A lone phenylalanine sits among leucines and charged side chains on a mostly helical patch of the chaperone modulatory protein CbpM, from Gammaproteobacteria. This patch is the target site for a series of variants of a 90-residue helical minibinder. All structures here are computed, and the effect of each substitution is judged from a predicted interface, not measured.

Target sequence: MTEALFSISFKELCQVEGIESELIVEIVEYGIVTPLDKNTDARPYDQWLFDTGTIHWIKKALRLRQDLEIDWLAIAFVIDLMRQKETLQKENELYRRQLKRFTKINPASD

Starting binder sequence: SPTWEEKLRRLEREVDRLERAARRYFDARDRGAPPGELERLFDDLRRAISDAARASLPARRIDEPQGRGRYAEIEQLLREIMLYVERGDN

Predicted complex (target, then binder):
Amino acid sequence: MTEALFSISFKELCQVEGIESELIVEIVEYGIVTPLDKNTDARPYDQWLFDTGTIHWIKKALRLRQDLEIDWLAIAFVIDLMRQKETLQKENELYRRQLKRFTKINPASD
Amino acid sequence: SPTWEEKLRRLEREVDRLERAARRYFDARDRGAPPGELERLFDDLRRAISDAARASLPARRIDEPQGRGRYAEIEQLLREIMLYVERGDN
């Protein structure tokens, strides 16, 4: 079970997922997703790495653009709404797992 | 510059417009409206989505606790509308 340790490169996204390179660049530039090492001034495109969990959001952004034909600003907003819900759910799950470990060790004395 | 209350009122108006635009478009599509009417209603829906997104930017930056709480309520309604639009489009 690996969450954020695996990454995919910009070129792998284009080749394996069949996503046009220009669209990935736009999705990053509008802040819909962020590459893992964004603070470098080096060559951004070839050197971009993405968390594999981020692929889901890239694909959702592309589907919204294709289906609704709205601009990237609007898509970024919609993705952010959906992402906030998913982030809260992940944090809640992690918190419940941590509590479960403590309650198994000390199940009522705390 | 507008107050946090003015930012929220604008956002509420745009979300209301978005909800109506979405209902008009999908109702017309389900009834088999003529292609020209569907194109016009879809254009209205796209504009309403963009307008709501733009109105949301200032509202998301509200620092006042009361305003942030009210924004969160509007955001949940907006999320529900956008999920409806996403499903209705496919």
């Amino acid at each position: 079970m690996t969450e954020a340790l695996f990454s995919i490169s910009f070129k792998e996204l284009c080749q394996v997922e069949g996503i046009e390179s220009e669209l990935i660049v736009e999705i990053v530039e509008y802040g819909i997703v962020t590459p893992l090492d964004k603070n470098t001034d080096a060559r951004p495109y070839d050197q971009w790495l993405f968390d594999t969990g981020t692929i889901h959001w890239i694909k959702k952004a592309l589907r919204l653009r294709q289906d609704l034909e709205i601009d990237w600003l609007a898509i970024a907003f919609v993705i952010d709404l959906m992402r906030q819900k998913e982030t809260l759910q992940k944090e809640n799950e992690l918190y419940r797992r941590q509590l479960k470990r403590f309650t198994k060790i000390n199940p009522a004395s705390d | 510059s507008p107050t946090w209350e003015e930012k929220l009122r604008r956002l509420e108006r745009e979300v209301d417009r978005l909800e109506r635009a979405a209902r008009r478009y999908f109702d017309a599509r389900d009834r088999g409206a003529p292609p020209g009417e569907l194109e016009r209603l879809f254009d209205d829906l796209r504009r309403a989505i963009s307008d709501a997104a733009r109105a949301s930017l200032p509202a998301r930056r509200i620092d006042e606790p009361q305003g942030r709480g009210r924004y969160a309520e509007i955001e949940q309604l907006l999320r529900e509308i956008m999920l409806y639009v996403e499903r209705g489009d496919n």

Each trial alters the running best binder and is compared with it. At first that is the starting design, which the prediction cannot place reliably on the target.

What happens with A to M at position 53, in the binder's second helix?

Result: The substitution is predicted to be harmful. Methionine offers more hydrophobic surface than alanine but needs more room. Neither design has a dependable placement, so no contact can be blamed.

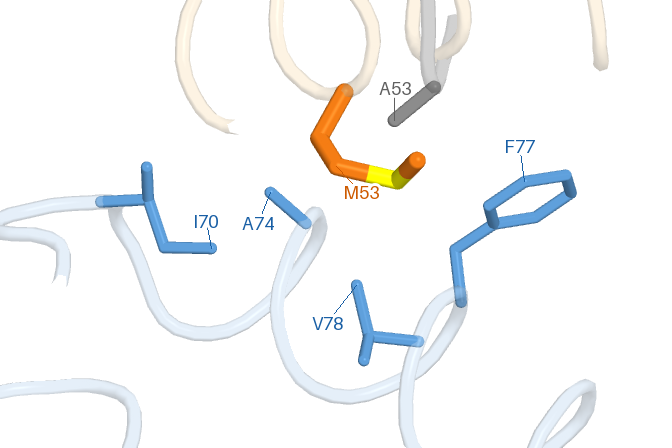
A to M at position 53 near target I70, A74, F77 and V78, with the old side chain gray, the new one orange and target residues blue. Throughout, dashed lines are the polar contacts of just the one model drawn; the text follows the consensus of the predictions, so the two can differ.

How does R to L at position 46, earlier in that helix, compare?

Result: It comes out behind in the prediction. A long, positively charged side chain gives way to a shorter hydrophobic one, but with both poses uncertain, the reason stays open.

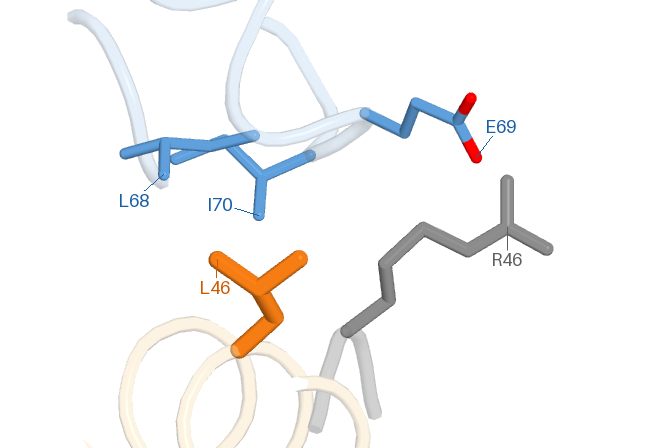
R to L at position 46, with target L68, E69 and I70.

What about a charged side chain, with A to R at position 53?

Result: The predicted effect is negative. Arginine and methionine both trail alanine, which may mean that this position prefers something small, though there are no trustworthy contacts to confirm it.

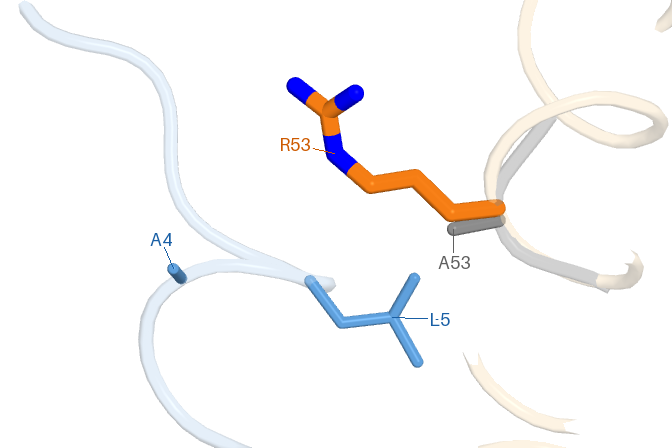
A to R at position 53 near target A4 and L5, with the old binder overlaid on the new pose.

In the third helix, what does I to G at position 81 do?

Result: This is predicted to be harmful. Glycine removes the side chain and tends to loosen helices, so the cost could lie in the binder's own fold. Its placement on the target remains unresolved.

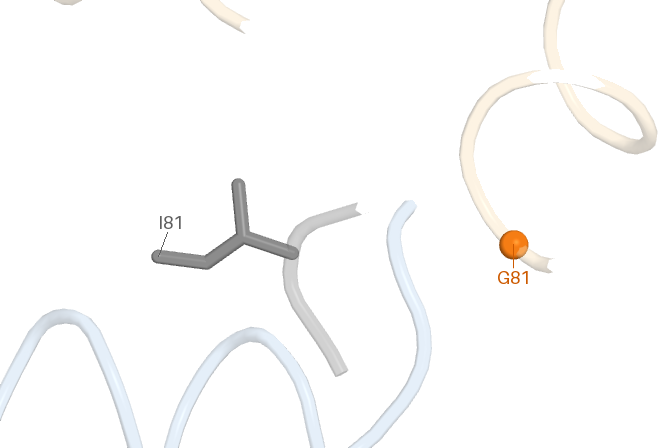
I to G at position 81, with the old binder overlaid on the new pose and no target residue close enough to draw.

How does the second helix take S to F at position 56?

Result: The variant falls behind in the prediction, and the start remains the running best. Trading a small hydroxyl group for an aromatic ring yields no credible pose from which to read a cause.

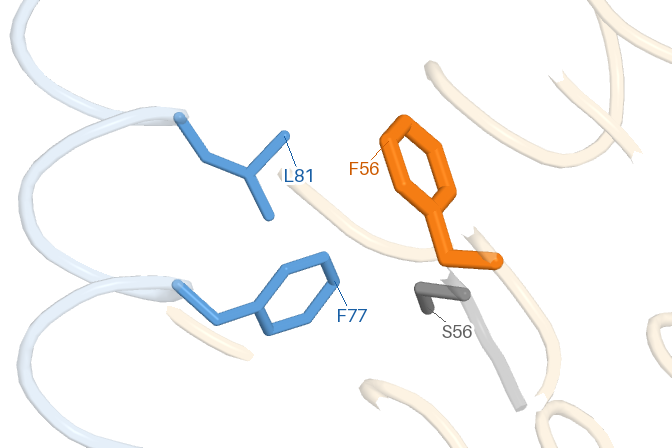
S to F at position 56, with target F77 and L81.

What follows from V to A at position 15 together with L to D at position 83?

Result: The pair comes out far ahead in the prediction and becomes the running best. The binder now has a well-defined pose, in which D83, on its third helix, forms a salt bridge with target K85. Binder A15, on the first helix, makes no consistent target contact. The charge pair, which leucine cannot form, is an attractive explanation, but alanine could also help the helices pack, and the two substitutions are not tested apart.

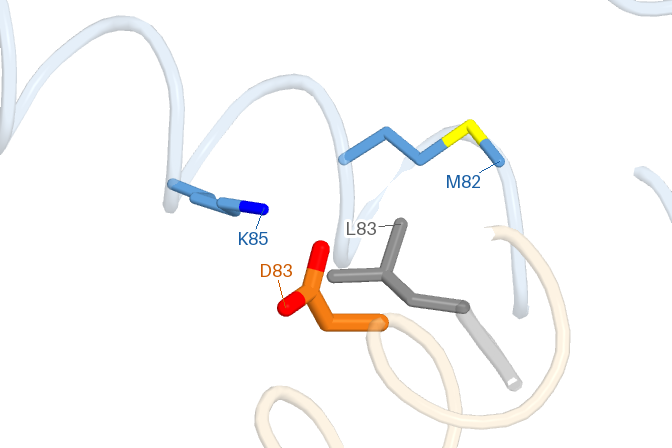
L to D at position 83, with target M82 and K85.

On this new background, what do S to F at position 50 and R to T at position 79 bring?

Result: Their predicted effect is negative. Binder S50 only grazes target D71 and A74, whereas F50 rests against L73. Binder R79 lies along target L81, Q84 and K85 and hydrogen-bonds to Q84, while the shorter threonine keeps only K85. Some packing appears elsewhere, but binder R46 loses target L68, binder A53 loses target A74, and the salt bridge from binder R54 to target D71 breaks. These losses plausibly outweigh the gains.

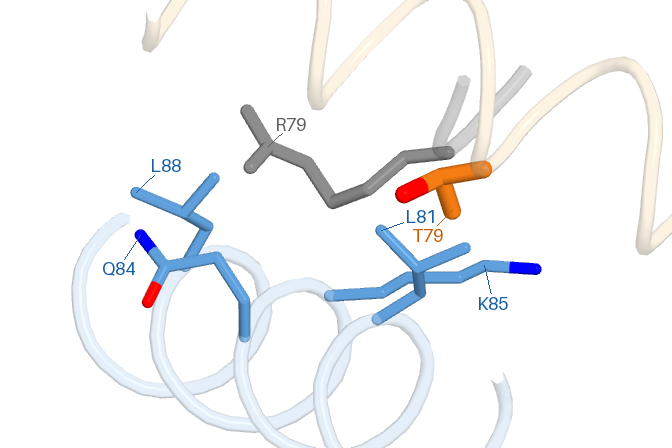
R to T at position 79, with target L81, Q84, K85 and L88.

What comes of two aromatic rings, I to F at position 49 and M to W at position 82?

Result: They are predicted to be very harmful, and the binder loses its defined pose. In the running best, I49 lightly brushes target L68, I70, A74, F77 and V78, and binder M82 fits against target V78 and L81. Rings suit such hydrophobic surroundings chemically, so the trouble is probably the size or shape of one or both.

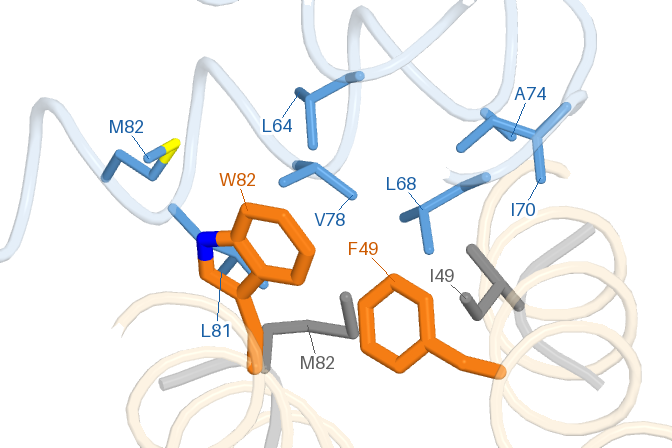
I to F at position 49 and M to W at position 82, with target L64, L68, I70, A74, V78, L81 and M82.

Where do S to F at position 56 and E to D at position 86 leave the design?

Result: It lands far behind in the prediction, with no reliable placement. Binder S56 already touches target F77, so a ring may crowd that spot, in keeping with its earlier showing alone. Binder E86 forms a salt bridge with target K60 and leans on target M82. Aspartate keeps the charge but, being one carbon shorter, may not reach.

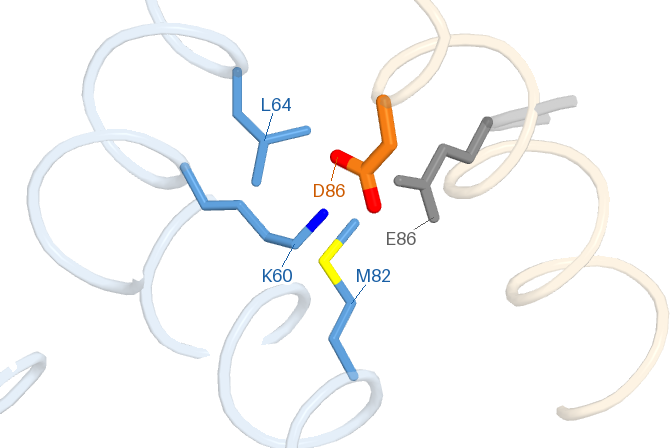
E to D at position 86 near target K60, L64 and M82, with the variant overlaid on the earlier pose.

What is the effect of A to G at position 52 with A to S at position 53?

Result: The predicted effect is strongly negative, and the pose becomes uncertain. Both binder alanines lie against target F77, and A53 also meets target A74. Glycine removes a methyl group and serine adds polarity, so the pair probably spoils a close hydrophobic fit. Both also favor a helix less than alanine does.

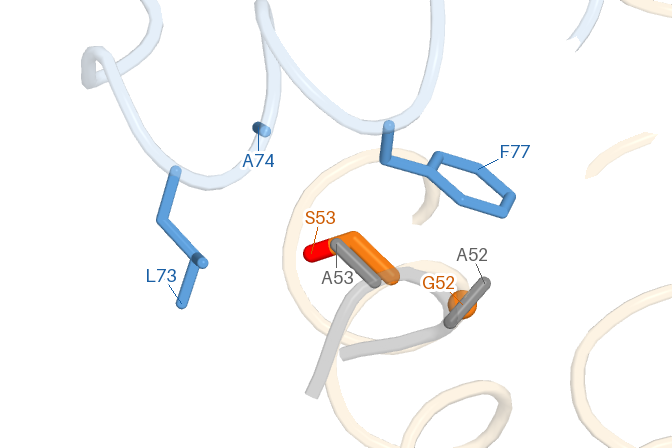
A to G at position 52 and A to S at position 53, with target L73, A74 and F77.

How do E to H at position 75 and M to L at position 82 fare?

Result: Together they are predicted to be very harmful, leaving no dependable pose. Binder E75 hydrogen-bonds to target Q84 while sitting near the like charge of target D80. Histidine would ease that repulsion but brings a ring. At binder position 82, branched leucine may fit target V78 and L81 less well than flexible methionine. Either substitution could be responsible.

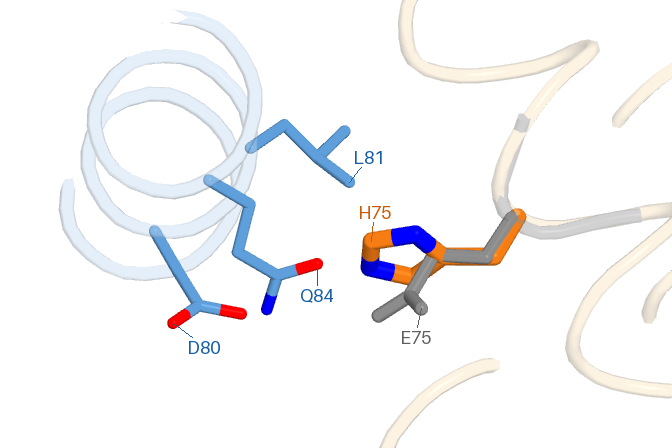
E to H at position 75, with target D80, L81 and Q84.

What about two lysines, R to K at position 79 and E to K at position 86?

Result: This variant comes out far behind in the prediction and can no longer be placed with confidence. Lysine at binder position 86 would face target K60 with a like charge where there was a salt bridge. At position 79 it preserves the charge but lacks arginine's broad hydrogen-bonding tip, which may matter beside target Q84. The charge reversal is the more obvious suspect, though it is not isolated.

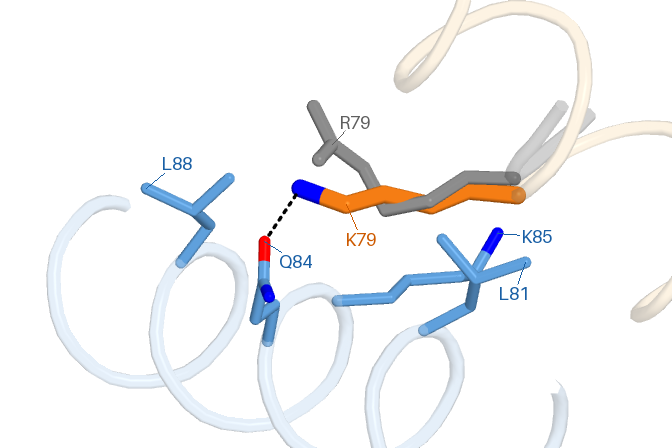
R to K at position 79, with target L81, Q84, K85 and L88.

What happens when E to H at position 75 is paired with D to W at position 83?

Result: The predicted effect is large and negative. Binder H75 keeps the hydrogen bond to target Q84 and meets L81. Binder W83 lies against target K85 but cannot form aspartate's salt bridge, and binder R54 loses touch with target L73. The missing charge pair is a reasonable explanation, although histidine has now appeared in two large setbacks and may share the blame.

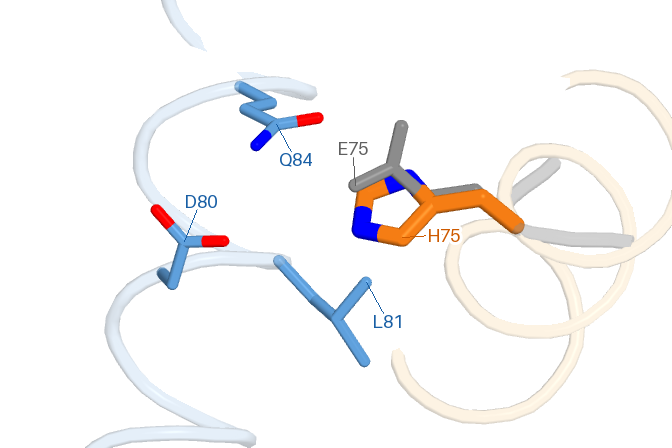
E to H at position 75, shown beside target D80, L81 and Q84.

How does the design respond to I to V at position 62, in a loop, and I to A at position 81?

Result: It comes out behind in the prediction. Neither binder position has a steady target contact before or after. Elsewhere the changes are mixed: binder L78 gains target L81, for example, while binder M82 loses it. The contacts give no clear explanation, though trimming the isoleucines may weaken the binder's internal packing.

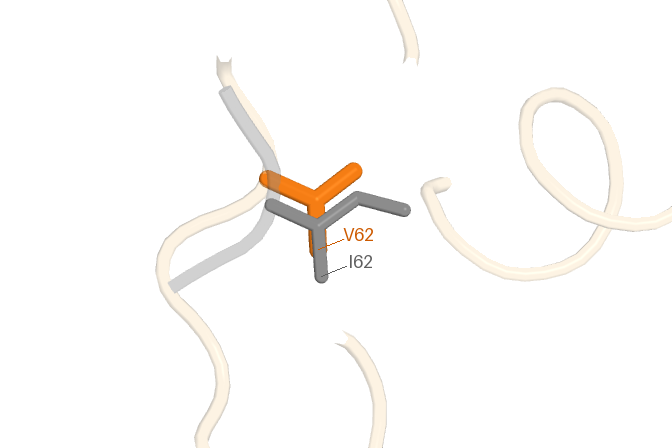
I to V at position 62, with no target residue close enough to draw.

What if two charges become hydrophobic, with R to I at position 46 and E to L at position 86?

Result: The pair is predicted to be very harmful, and the defined pose disappears. Binder R46 stretches along target L68, E69 and I70 and forms a salt bridge with E69, while binder E86 pairs with target K60. Neither replacement can make such a bridge, which suggests that hydrophobic surface is a poor substitute at one or both positions.

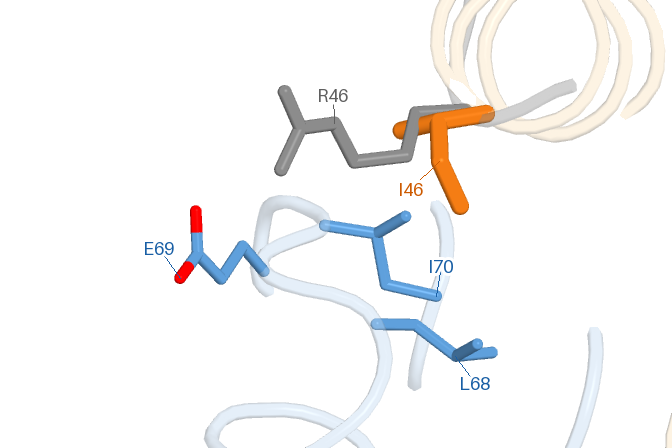
R to I at position 46, with target L68, E69 and I70.

What do E to Q at position 5 and E to Q at position 75 do together?

Result: They are predicted to be helpful, and both enter the running best. Binder position 5 has no regular target contact in either form. Binder Q75 only skims target D80, L81 and Q84, giving up the hydrogen bond to Q84 but also the repulsion from D80. Binder L78 gains target L81 and binder R79 reaches target L88, while binder R46 loses its bridge to target E69. Relief of the like charge is the likeliest cause, though position 5 may contribute.

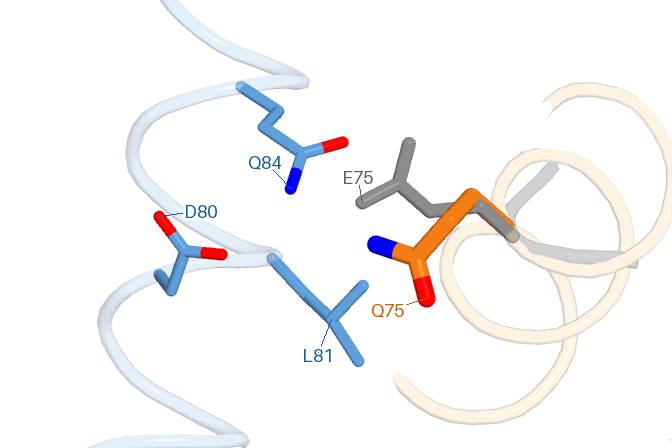
E to Q at position 75, with target D80, L81 and Q84.

From there, where do A to E at position 53 and Q to F at position 75 lead?

Result: The variant drops far behind in the prediction and has no reliable pose. Binder A53 nestles among target L73, A74 and F77, where glutamate would bring both bulk and charge into a hydrophobic spot. That reading fits every replacement tried for this alanine, although a ring at the lightly engaged position 75 may add its own cost.

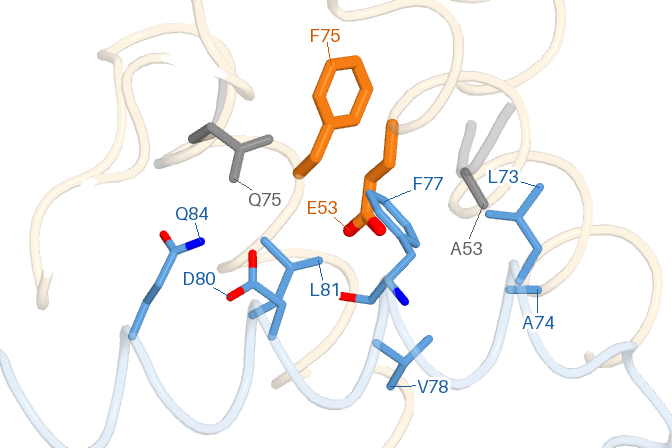
A to E at position 53 and Q to F at position 75, overlaid on the earlier pose, with target L73, A74, F77, V78, D80, L81 and Q84.

What is the outcome of L to F at position 18 with R to Q at position 54?

Result: The pair is predicted to be harmless but no real gain, so the running best stays. Unlike leucine, binder F18 reaches from the first helix to target F77. Binder Q54 keeps arginine's contact with target L73 but loses the salt bridge to D71. Contacts also shift along the third helix, and the gains and losses may simply cancel.

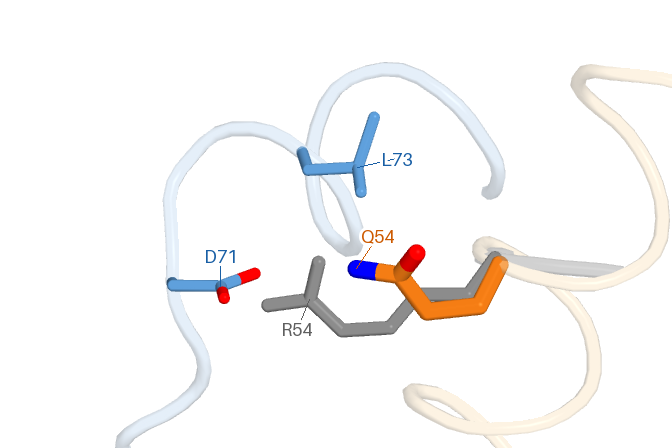
R to Q at position 54, with target D71 and L73.

What does D to L at position 89, near the end of the third helix, do?

Result: It comes out ahead in the prediction and is carried forward. Binder D89 sits close to the like charge of target D67. Leucine removes that charge and settles against target L68, which binder I49 now also engages. This substitution stands alone and so earns the credit, probably through both reduced repulsion and added hydrophobic contact.

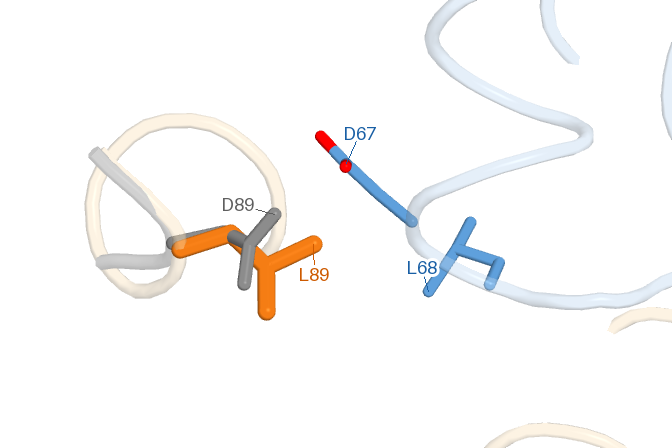
D to L at position 89, with target D67 and L68.

This last variant is the overall best, far ahead of the start in the prediction and with a confidently modelled interface. It carries E to Q at position 5, V to A at position 15, E to Q at position 75, L to D at position 83 and D to L at position 89.

Final binder sequence: SPTWQEKLRRLEREADRLERAARRYFDARDRGAPPGELERLFDDLRRAISDAARASLPARRIDEPQGRGRYAEIQQLLREIMDYVERGLN

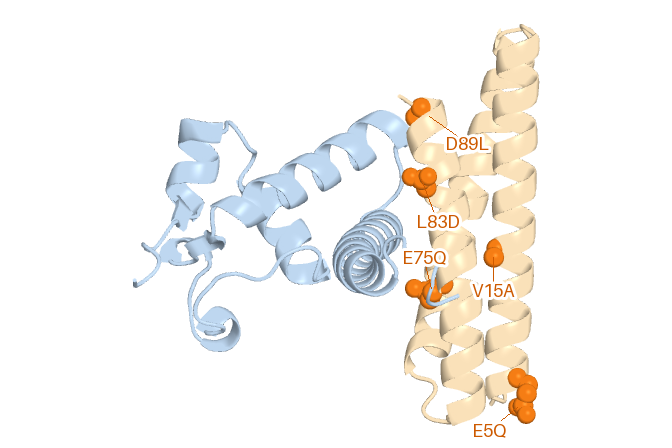
The whole final complex, with the target pale blue, the binder pale orange and the side chains that differ from the start as orange spheres.

What, then, does this target want from a binder? Around target F77, the predictions favor small side chains on the second helix: A52, A53 and S56. Larger hydrophobic residues surround them, with binder L57 on target L73, binder L78 on target F77 and L81, binder M82 on target V78 and L81, and binder F42, I49 and L89 on target L68.

At the rim, the predictions favor complementary charges. In the final model, binder R46, D83 and E86 pair with target E69, K85 and K60 respectively, and binder R79 lies along the target helix and hydrogen-bonds to its Q84. Neutral residues are preferred at binder positions 75 and 89, which lie near target D80 and D67.

The predictions argue against bulk or polarity in place of the central alanines, rings at binder positions 49, 56 and 82, loss of the salt bridges at 83 and 86, and trimming of binder I81, even though it has no steady target contact. Many of these cautions rest on paired substitutions, so they are firmer as a pattern than at any single position.